Variants of a minibinder against a Chloroflexota nucleotidyltransferase domain protein

The target was the polymerase beta nucleotidyltransferase domain-containing protein from Chloroflexota.

Target sequence: MPFRFILTPMNQQRHAQLKKALDQIFHVLITQYQPEKIILFGSMATGNVTEWSDLDLVIIKETSLPFLQRLKQIALLCLAPVSVNYFIYTPQEFEQMVAERHHFICNEVLAKGKVLYERQPAPAVA

Starting binder sequence: SDEEAREYVFQAAEYAALVRGRPPPRRSASGGREIPELSDDDLYFLPLEVAEEVRREYRRARRAQ

Computed backbone of the complex, before any changes:
Amino acid sequence: MPFRFILTPMNQQRHAQLKKALDQIFHVLITQYQPEKIILFGSMATGNVTEWSDLDLVIIKETSLPFLQRLKQIALLCLAPVSVNYFIYTPQEFEQMVAERHHFICNEVLAKGKVLYERQPAPAVA
Amino acid sequence: SDEEAREYVFQAAEYAALVRGRPPPRRSASGGREIPELSDDDLYFLPLEVAEEVRREYRRARRAQ
């Protein structure tokens, strides 16, 4: 380094492993799940990766499934050699959590996360 | 019902375990009506209405135990 950080070889290897898994998961999500938005947060978003780090993903998806059932659907679609924490909200749920200043959403997801994908609506016609 | 509350709490605990990459809570063969431990740390990611529903059902299930 410069004087701040030198990632150990183990942490560099974990970062590469997580990046490869993220690319694979992203492809599956975009092609097969088709969410409205994907936000990466946690250590991969901040860069503070250790050998114990996981992938942390918020997925915004219009769905009629109850909250407690959504993770099962994703687990069947996405196989990865790393631990992944999925947090799946509808657009309405996510907007309400933001409006209410939900601590997790505002302080971990929005403040420290990175939007990886957002579906663009067709341009409005006047 | 108390039975529905217990089942709902198990579903919430199983969800929290899956999100964390942990084994699901055991469904008891040892005496029937035990419920998994749940804390606010297990619920932090839930939409507020869902979290309140889980807390309500947890309190109901605990009373029946």

All structures and binding effects described here were predicted by computation, and none was measured.

1. The E49K variant, set against the starting design as the first incumbent, was predicted to be a far weaker binder. Glu49, in the binder's second helix, had only grazed target Gln96, yet with lysine there the complex could not be modelled reliably. The replacement reversed a charge, but so slight a contact did not explain the size of the loss. Glu49 was retained.

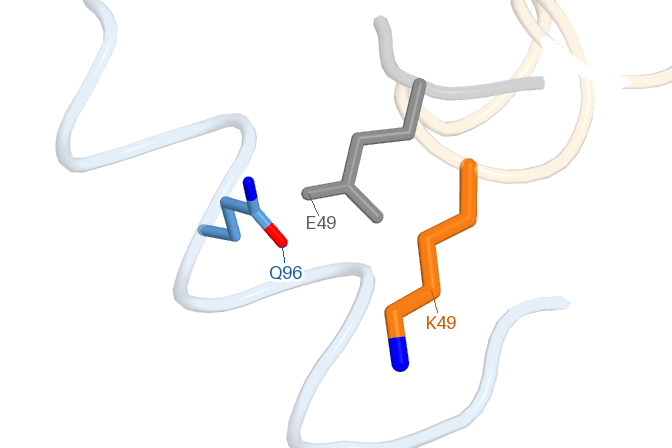
E49K beside target Gln96, with the old side chain in gray, the new one in orange and the target residue in blue. Each close-up shows one of several predicted models, with close polar atoms joined by dashes; a bond that most other predictions lack is treated as absent in the text.

2. Q11I, compared with the incumbent, was predicted to reduce affinity for the target. Gln11, in the binder's first helix, had lightly brushed target Leu68 and Gln69, and the isoleucine variant had no dependable placement. A branched hydrocarbon cannot hydrogen bond as an amide can, so the position may have needed a polar side chain. The replacement was dropped.

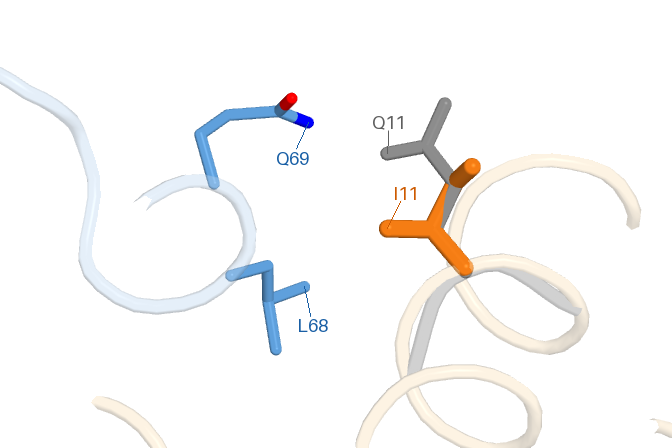
Q11I laid onto the earlier design's pose, with target Leu68 and Gln69.

3. The E49T variant was built from the incumbent and was predicted to be the weaker binder of the two. Threonine skimmed target Gln96 just as glutamate had, so the contacts left the difference unexplained. Removing the negative charge cost less than reversing it had, which suggested that charge mattered here, although threonine's poorer fit in helices may also have contributed. The binder kept Glu49.

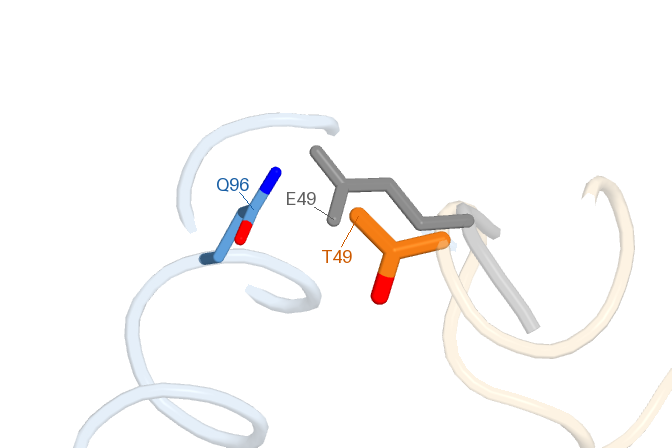
E49T shown with target Gln96.

4. Per the model, F45L probably impaired recognition of the target severely. Phe45, in a binder loop, had nestled against target Phe67, Phe87 and Phe104 and made a backbone hydrogen bond to target Tyr89. With leucine, no trustworthy bound arrangement emerged. Leucine is also hydrophobic, so this aromatic cluster appeared to need the size and flat face of a ring. Phe45 stayed.

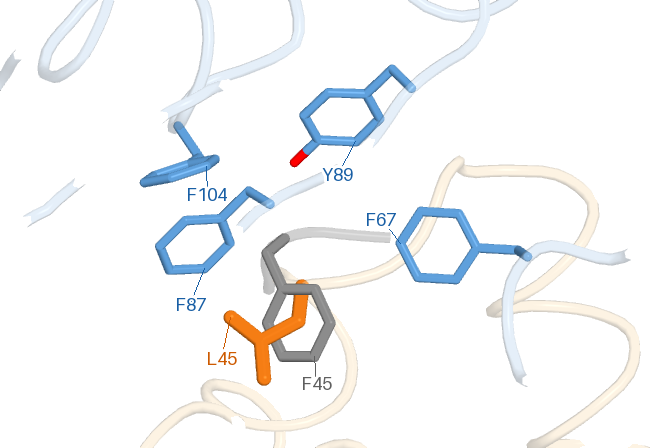
F45L laid onto the earlier design's pose, with target Phe67, Phe87, Tyr89 and Phe104.

5. Introduced into the incumbent, Y15A was a predicted setback for binding. Tyr15, in the binder's first helix, had rested against target Phe67, Leu68 and Leu71, whereas the alanine variant's position on the target was uncertain. Cutting the side chain back to a methyl group probably left that hydrophobic patch uncovered. The incumbent was unchanged.

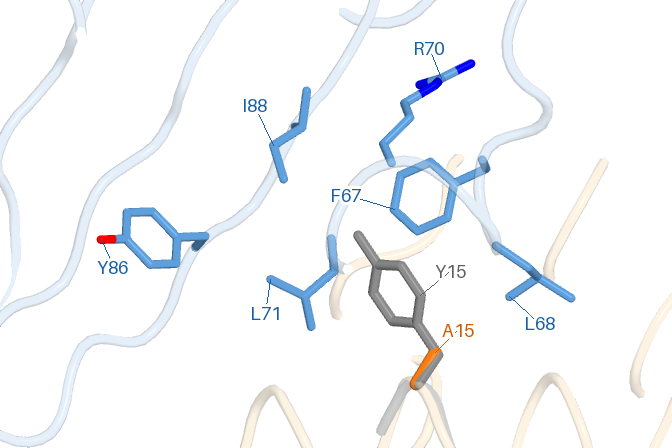
Y15A laid onto the earlier design's pose, with target residues including Phe67, Leu68, Leu71 and Tyr86.

6. For the P47W variant, the interface was predicted to bind far worse than the incumbent's. Pro47, the binder's last loop residue before the second helix, had fitted among target Phe67, Tyr89, Glu93 and Met97. The tryptophan variant gave no reliable complex. The large indole may have had too little room, and the loop may also have missed proline's restraint on the backbone. The variant was set aside.

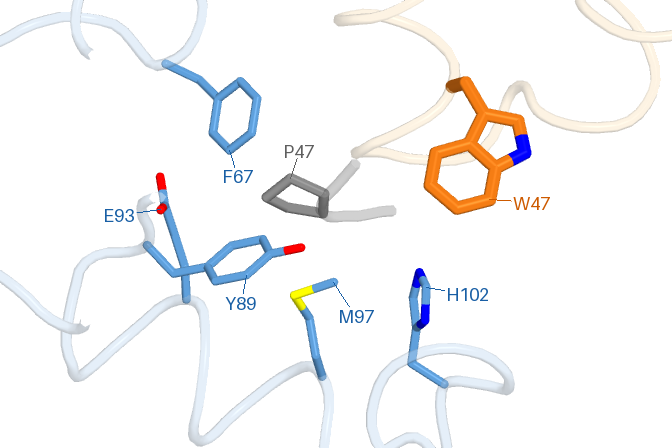
P47W laid onto the earlier design's pose, with target Phe67, Tyr89, Glu93, Met97 and His102.

7. The P47L variant, set against the incumbent, was a much weaker binder in the prediction. Where binder Pro47 had lain against target Phe67, Tyr89, Glu93 and Met97, no contacts could be assigned to leucine with confidence. Leucine is considerably smaller than tryptophan, which pointed beyond sheer bulk to proline's compact ring or its hold on the backbone. Pro47 was kept.

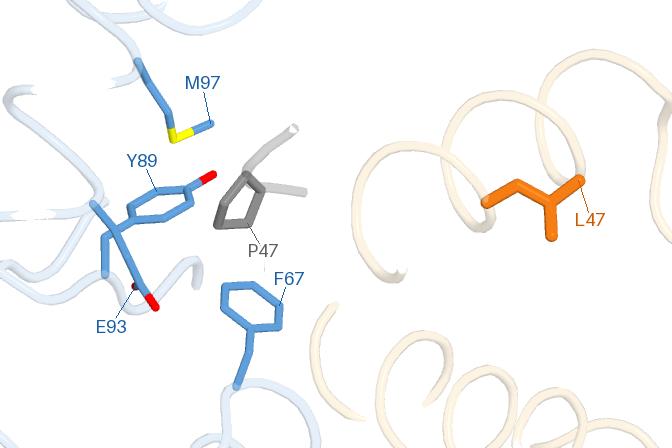
P47L laid onto the earlier design's pose, with target Phe67, Tyr89, Glu93 and Met97.

8. L46H, compared with the incumbent, was predicted to reduce affinity sharply. Leu46, in the same binder loop, had leaned on target Phe67 while its backbone hydrogen bonded to target His102. The histidine variant could not be placed with any certainty. A polar, rigid imidazole was probably a poor substitute for an aliphatic side chain beside the phenyl ring. The replacement was not carried forward.

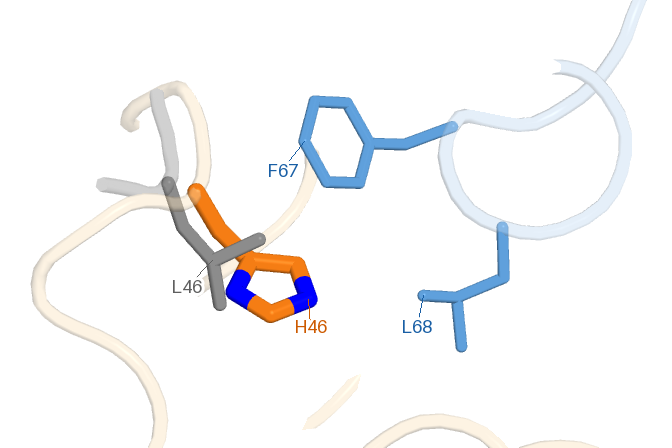
L46H shown with target Phe67 and Leu68.

9. The L18K variant was built from the incumbent, and toward the target it was predicted to be the stronger binder. Leu18, in the binder's first helix, had made a hydrophobic contact with target Leu71. Lysine instead hydrogen bonded to target Asn85 and to the backbone of target Val84, and binder Val19 gained a contact with that same asparagine. The long side chain and its terminal amine seemed well suited to reaching the polar groups of this target strand. The variant became the incumbent.

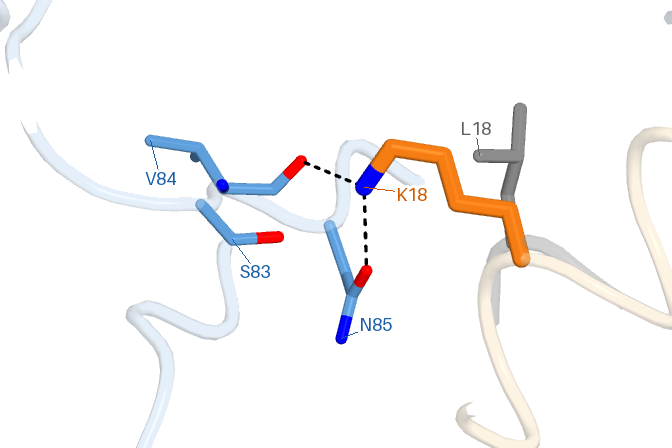
L18K with the old binder laid onto the new pose, showing target Ser83, Val84 and Asn85.

10. Per the model, A12K probably left recognition of the target far poorer than the new incumbent's. Ala12, in the binder's first helix, had only just reached target Leu68, and with lysine there was no credible binding geometry. So marginal a contact hardly accounted for the loss, but a long, charged side chain may have been difficult to accommodate so near the target leucine. Ala12 remained.

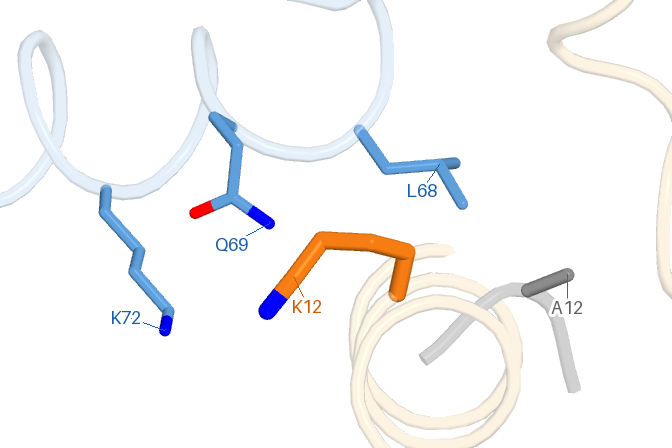
A12K laid onto the earlier design's pose, with target Leu68, Gln69 and Lys72.

11. Introduced into the incumbent, Y15L was a setback for computed binding. In the incumbent, binder Tyr15 covered target Phe67, Leu68 and Leu71 and also hydrogen bonded to the backbone of target Tyr86. Leucine kept only the Leu71 contact, and binder Val19 no longer met target Asn85. Taken with Y15A, this suggested that smaller aliphatic residues could not supply the reach of tyrosine's ring and hydroxyl. Tyr15 was retained.

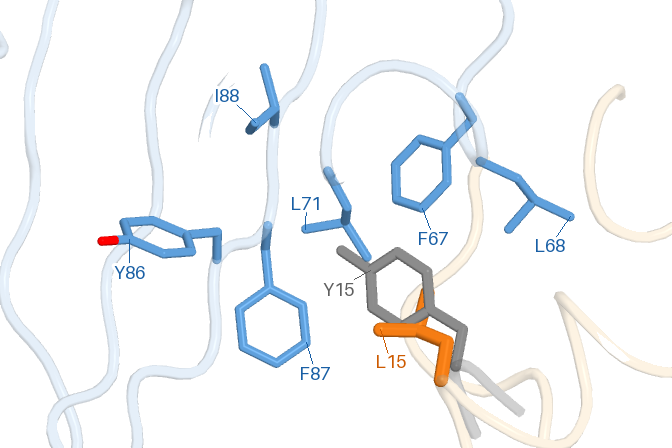
Y15L shown with target residues including Phe67, Leu68, Leu71 and Tyr86.

12. For the L48R variant, the modelled interface bound better than the incumbent's. Leu48, at the start of the binder's second helix, had lain against target Glu100, and arginine turned that contact into a salt bridge. A positive guanidinium group probably complemented the carboxylate in a way that a hydrocarbon could not. The variant, carrying both L18K and L48R, became the incumbent.

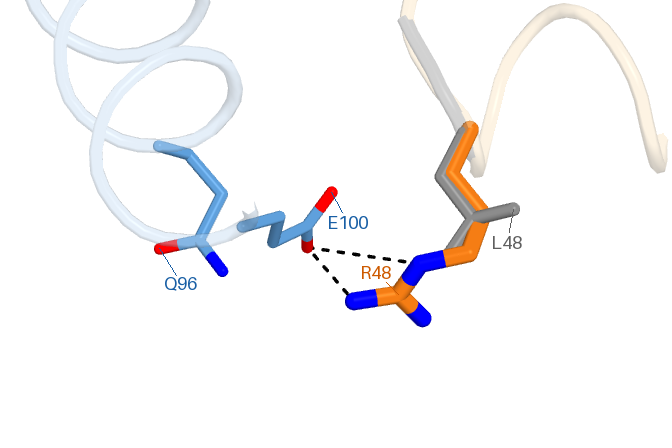
L48R shown with target Gln96 and Glu100.

13. The P47W variant, remade in this background and set against the incumbent, was predicted to be a far weaker binder. Binder Pro47 had still been seated among target Phe67, Tyr89, Glu93 and Met97, and tryptophan again left the complex poorly defined. The polar contacts gained at binder positions 18 and 48 apparently could not make up for losing the proline, which was kept.

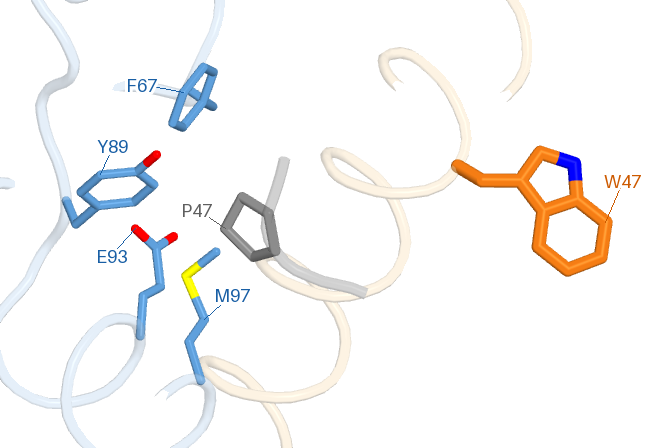
P47W laid onto the pose of the design it was made from, with target Phe67, Tyr89, Glu93 and Met97.

14. Q11E, compared with the incumbent, was predicted to leave affinity about the same. Binder Gln11 by now hydrogen bonded to target Gln69, and glutamate preserved that bond while adding a salt bridge with target Lys72. The cost of stripping water from the charges may have offset their attraction. Alongside Q11I, the result fitted a preference for a polar side chain, charged or not. The incumbent kept Gln11.

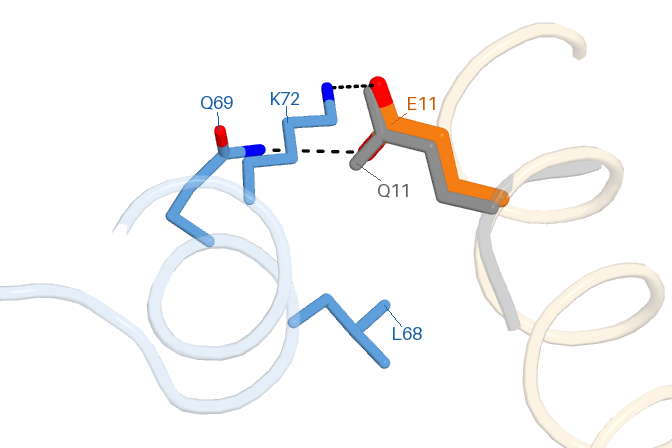
Q11E shown with target Leu68, Gln69 and Lys72.

15. The V50W variant was built from the incumbent and was predicted to be neither clearly stronger nor weaker. Val50, in the binder's second helix, had contacted target Phe67. Tryptophan held that contact, extended to target Pro66 and hydrogen bonded to target Glu93. Elsewhere, binder Gln11 lost its hydrogen bond to target Gln69, binder Tyr15 lost contact with target Phe67, and binder Leu46 lost its backbone hydrogen bond to target His102. The gains and losses seemed to cancel, and Val50 stayed.

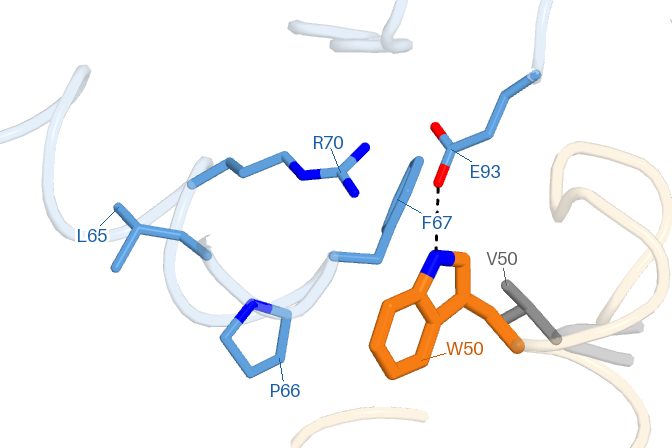
V50W shown with target Leu65, Pro66, Phe67, Arg70 and Glu93.

16. Per the model, L46M probably enhanced recognition of the target relative to the incumbent. Like leucine at this binder loop position, methionine lay against target Phe67 and made a backbone hydrogen bond to target His102, so the contacts did not explain the gain. Its flexible, unbranched chain may have fitted the ring more closely while staying nonpolar, unlike histidine. The replacement was carried forward.

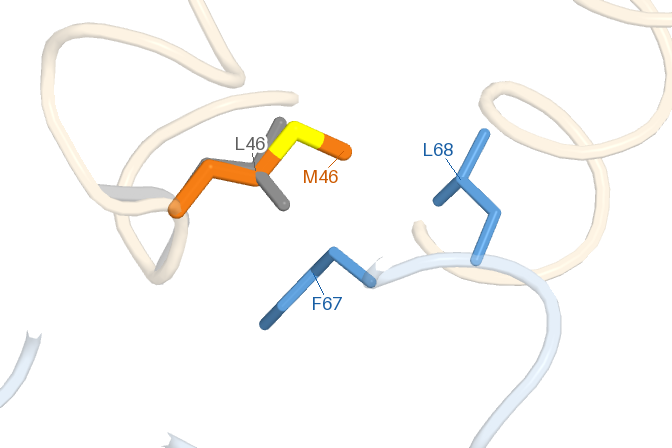
L46M shown with target Phe67 and Leu68.

The best design overall carried L18K, L46M and L48R. It was predicted to bind far better than the starting design, and its interface was modelled with confidence.

Final binder sequence: SDEEAREYVFQAAEYAAKVRGRPPPRRSASGGREIPELSDDDLYFMPREVAEEVRREYRRARRAQ

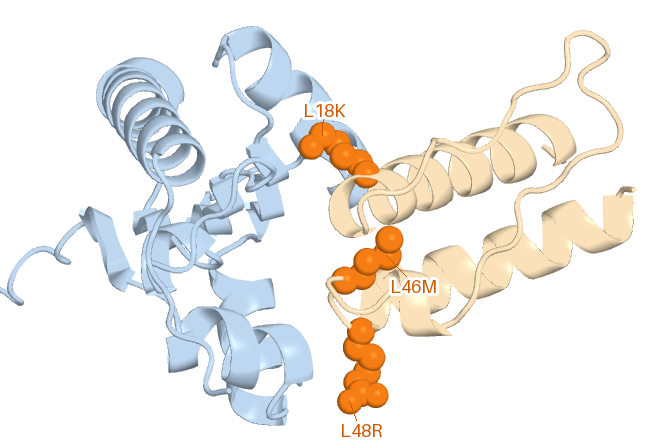
The whole final complex, with the target in pale blue, the binder in pale orange and the side chains that differ from the start as orange spheres.

The predictions favored a binder that covered the hydrophobic surface around target Phe67 using both a loop and helices. In the binder loop, they favored an aromatic Phe45 against target Phe67, Phe87 and Phe104, a flexible nonpolar Met46 and a compact Pro47. Binder Tyr44, which was not varied, also lay against target Phe104, and the loop's backbone hydrogen bonded to target Tyr89 and His102. On the binder's first helix, Tyr15 was preferred over smaller residues for spanning target Phe67, Leu68 and Leu71, while the untested Tyr8 and Val19 extended the contact. Valine was sufficient at binder position 50.

Around that core, the predictions favored long polar side chains matched to their partners. In the final model, binder Lys18 hydrogen bonded to target Ser83, Asn85 and the Val84 backbone, and binder Arg48 paired with target Glu100. Binder Glu49 hydrogen bonded to target Gln96, and binder Gln11, for which glutamate served about equally, did so to target Gln69.

The binder changes that the predictions argued against were shrinking Tyr15 or Phe45, exchanging Pro47 for a larger residue, and placing histidine at position 46, isoleucine at 11, lysine at 12, or lysine or threonine at 49. Adding contacts did not by itself improve predicted binding, so each new one had to be weighed against its effect on the rest of the interface.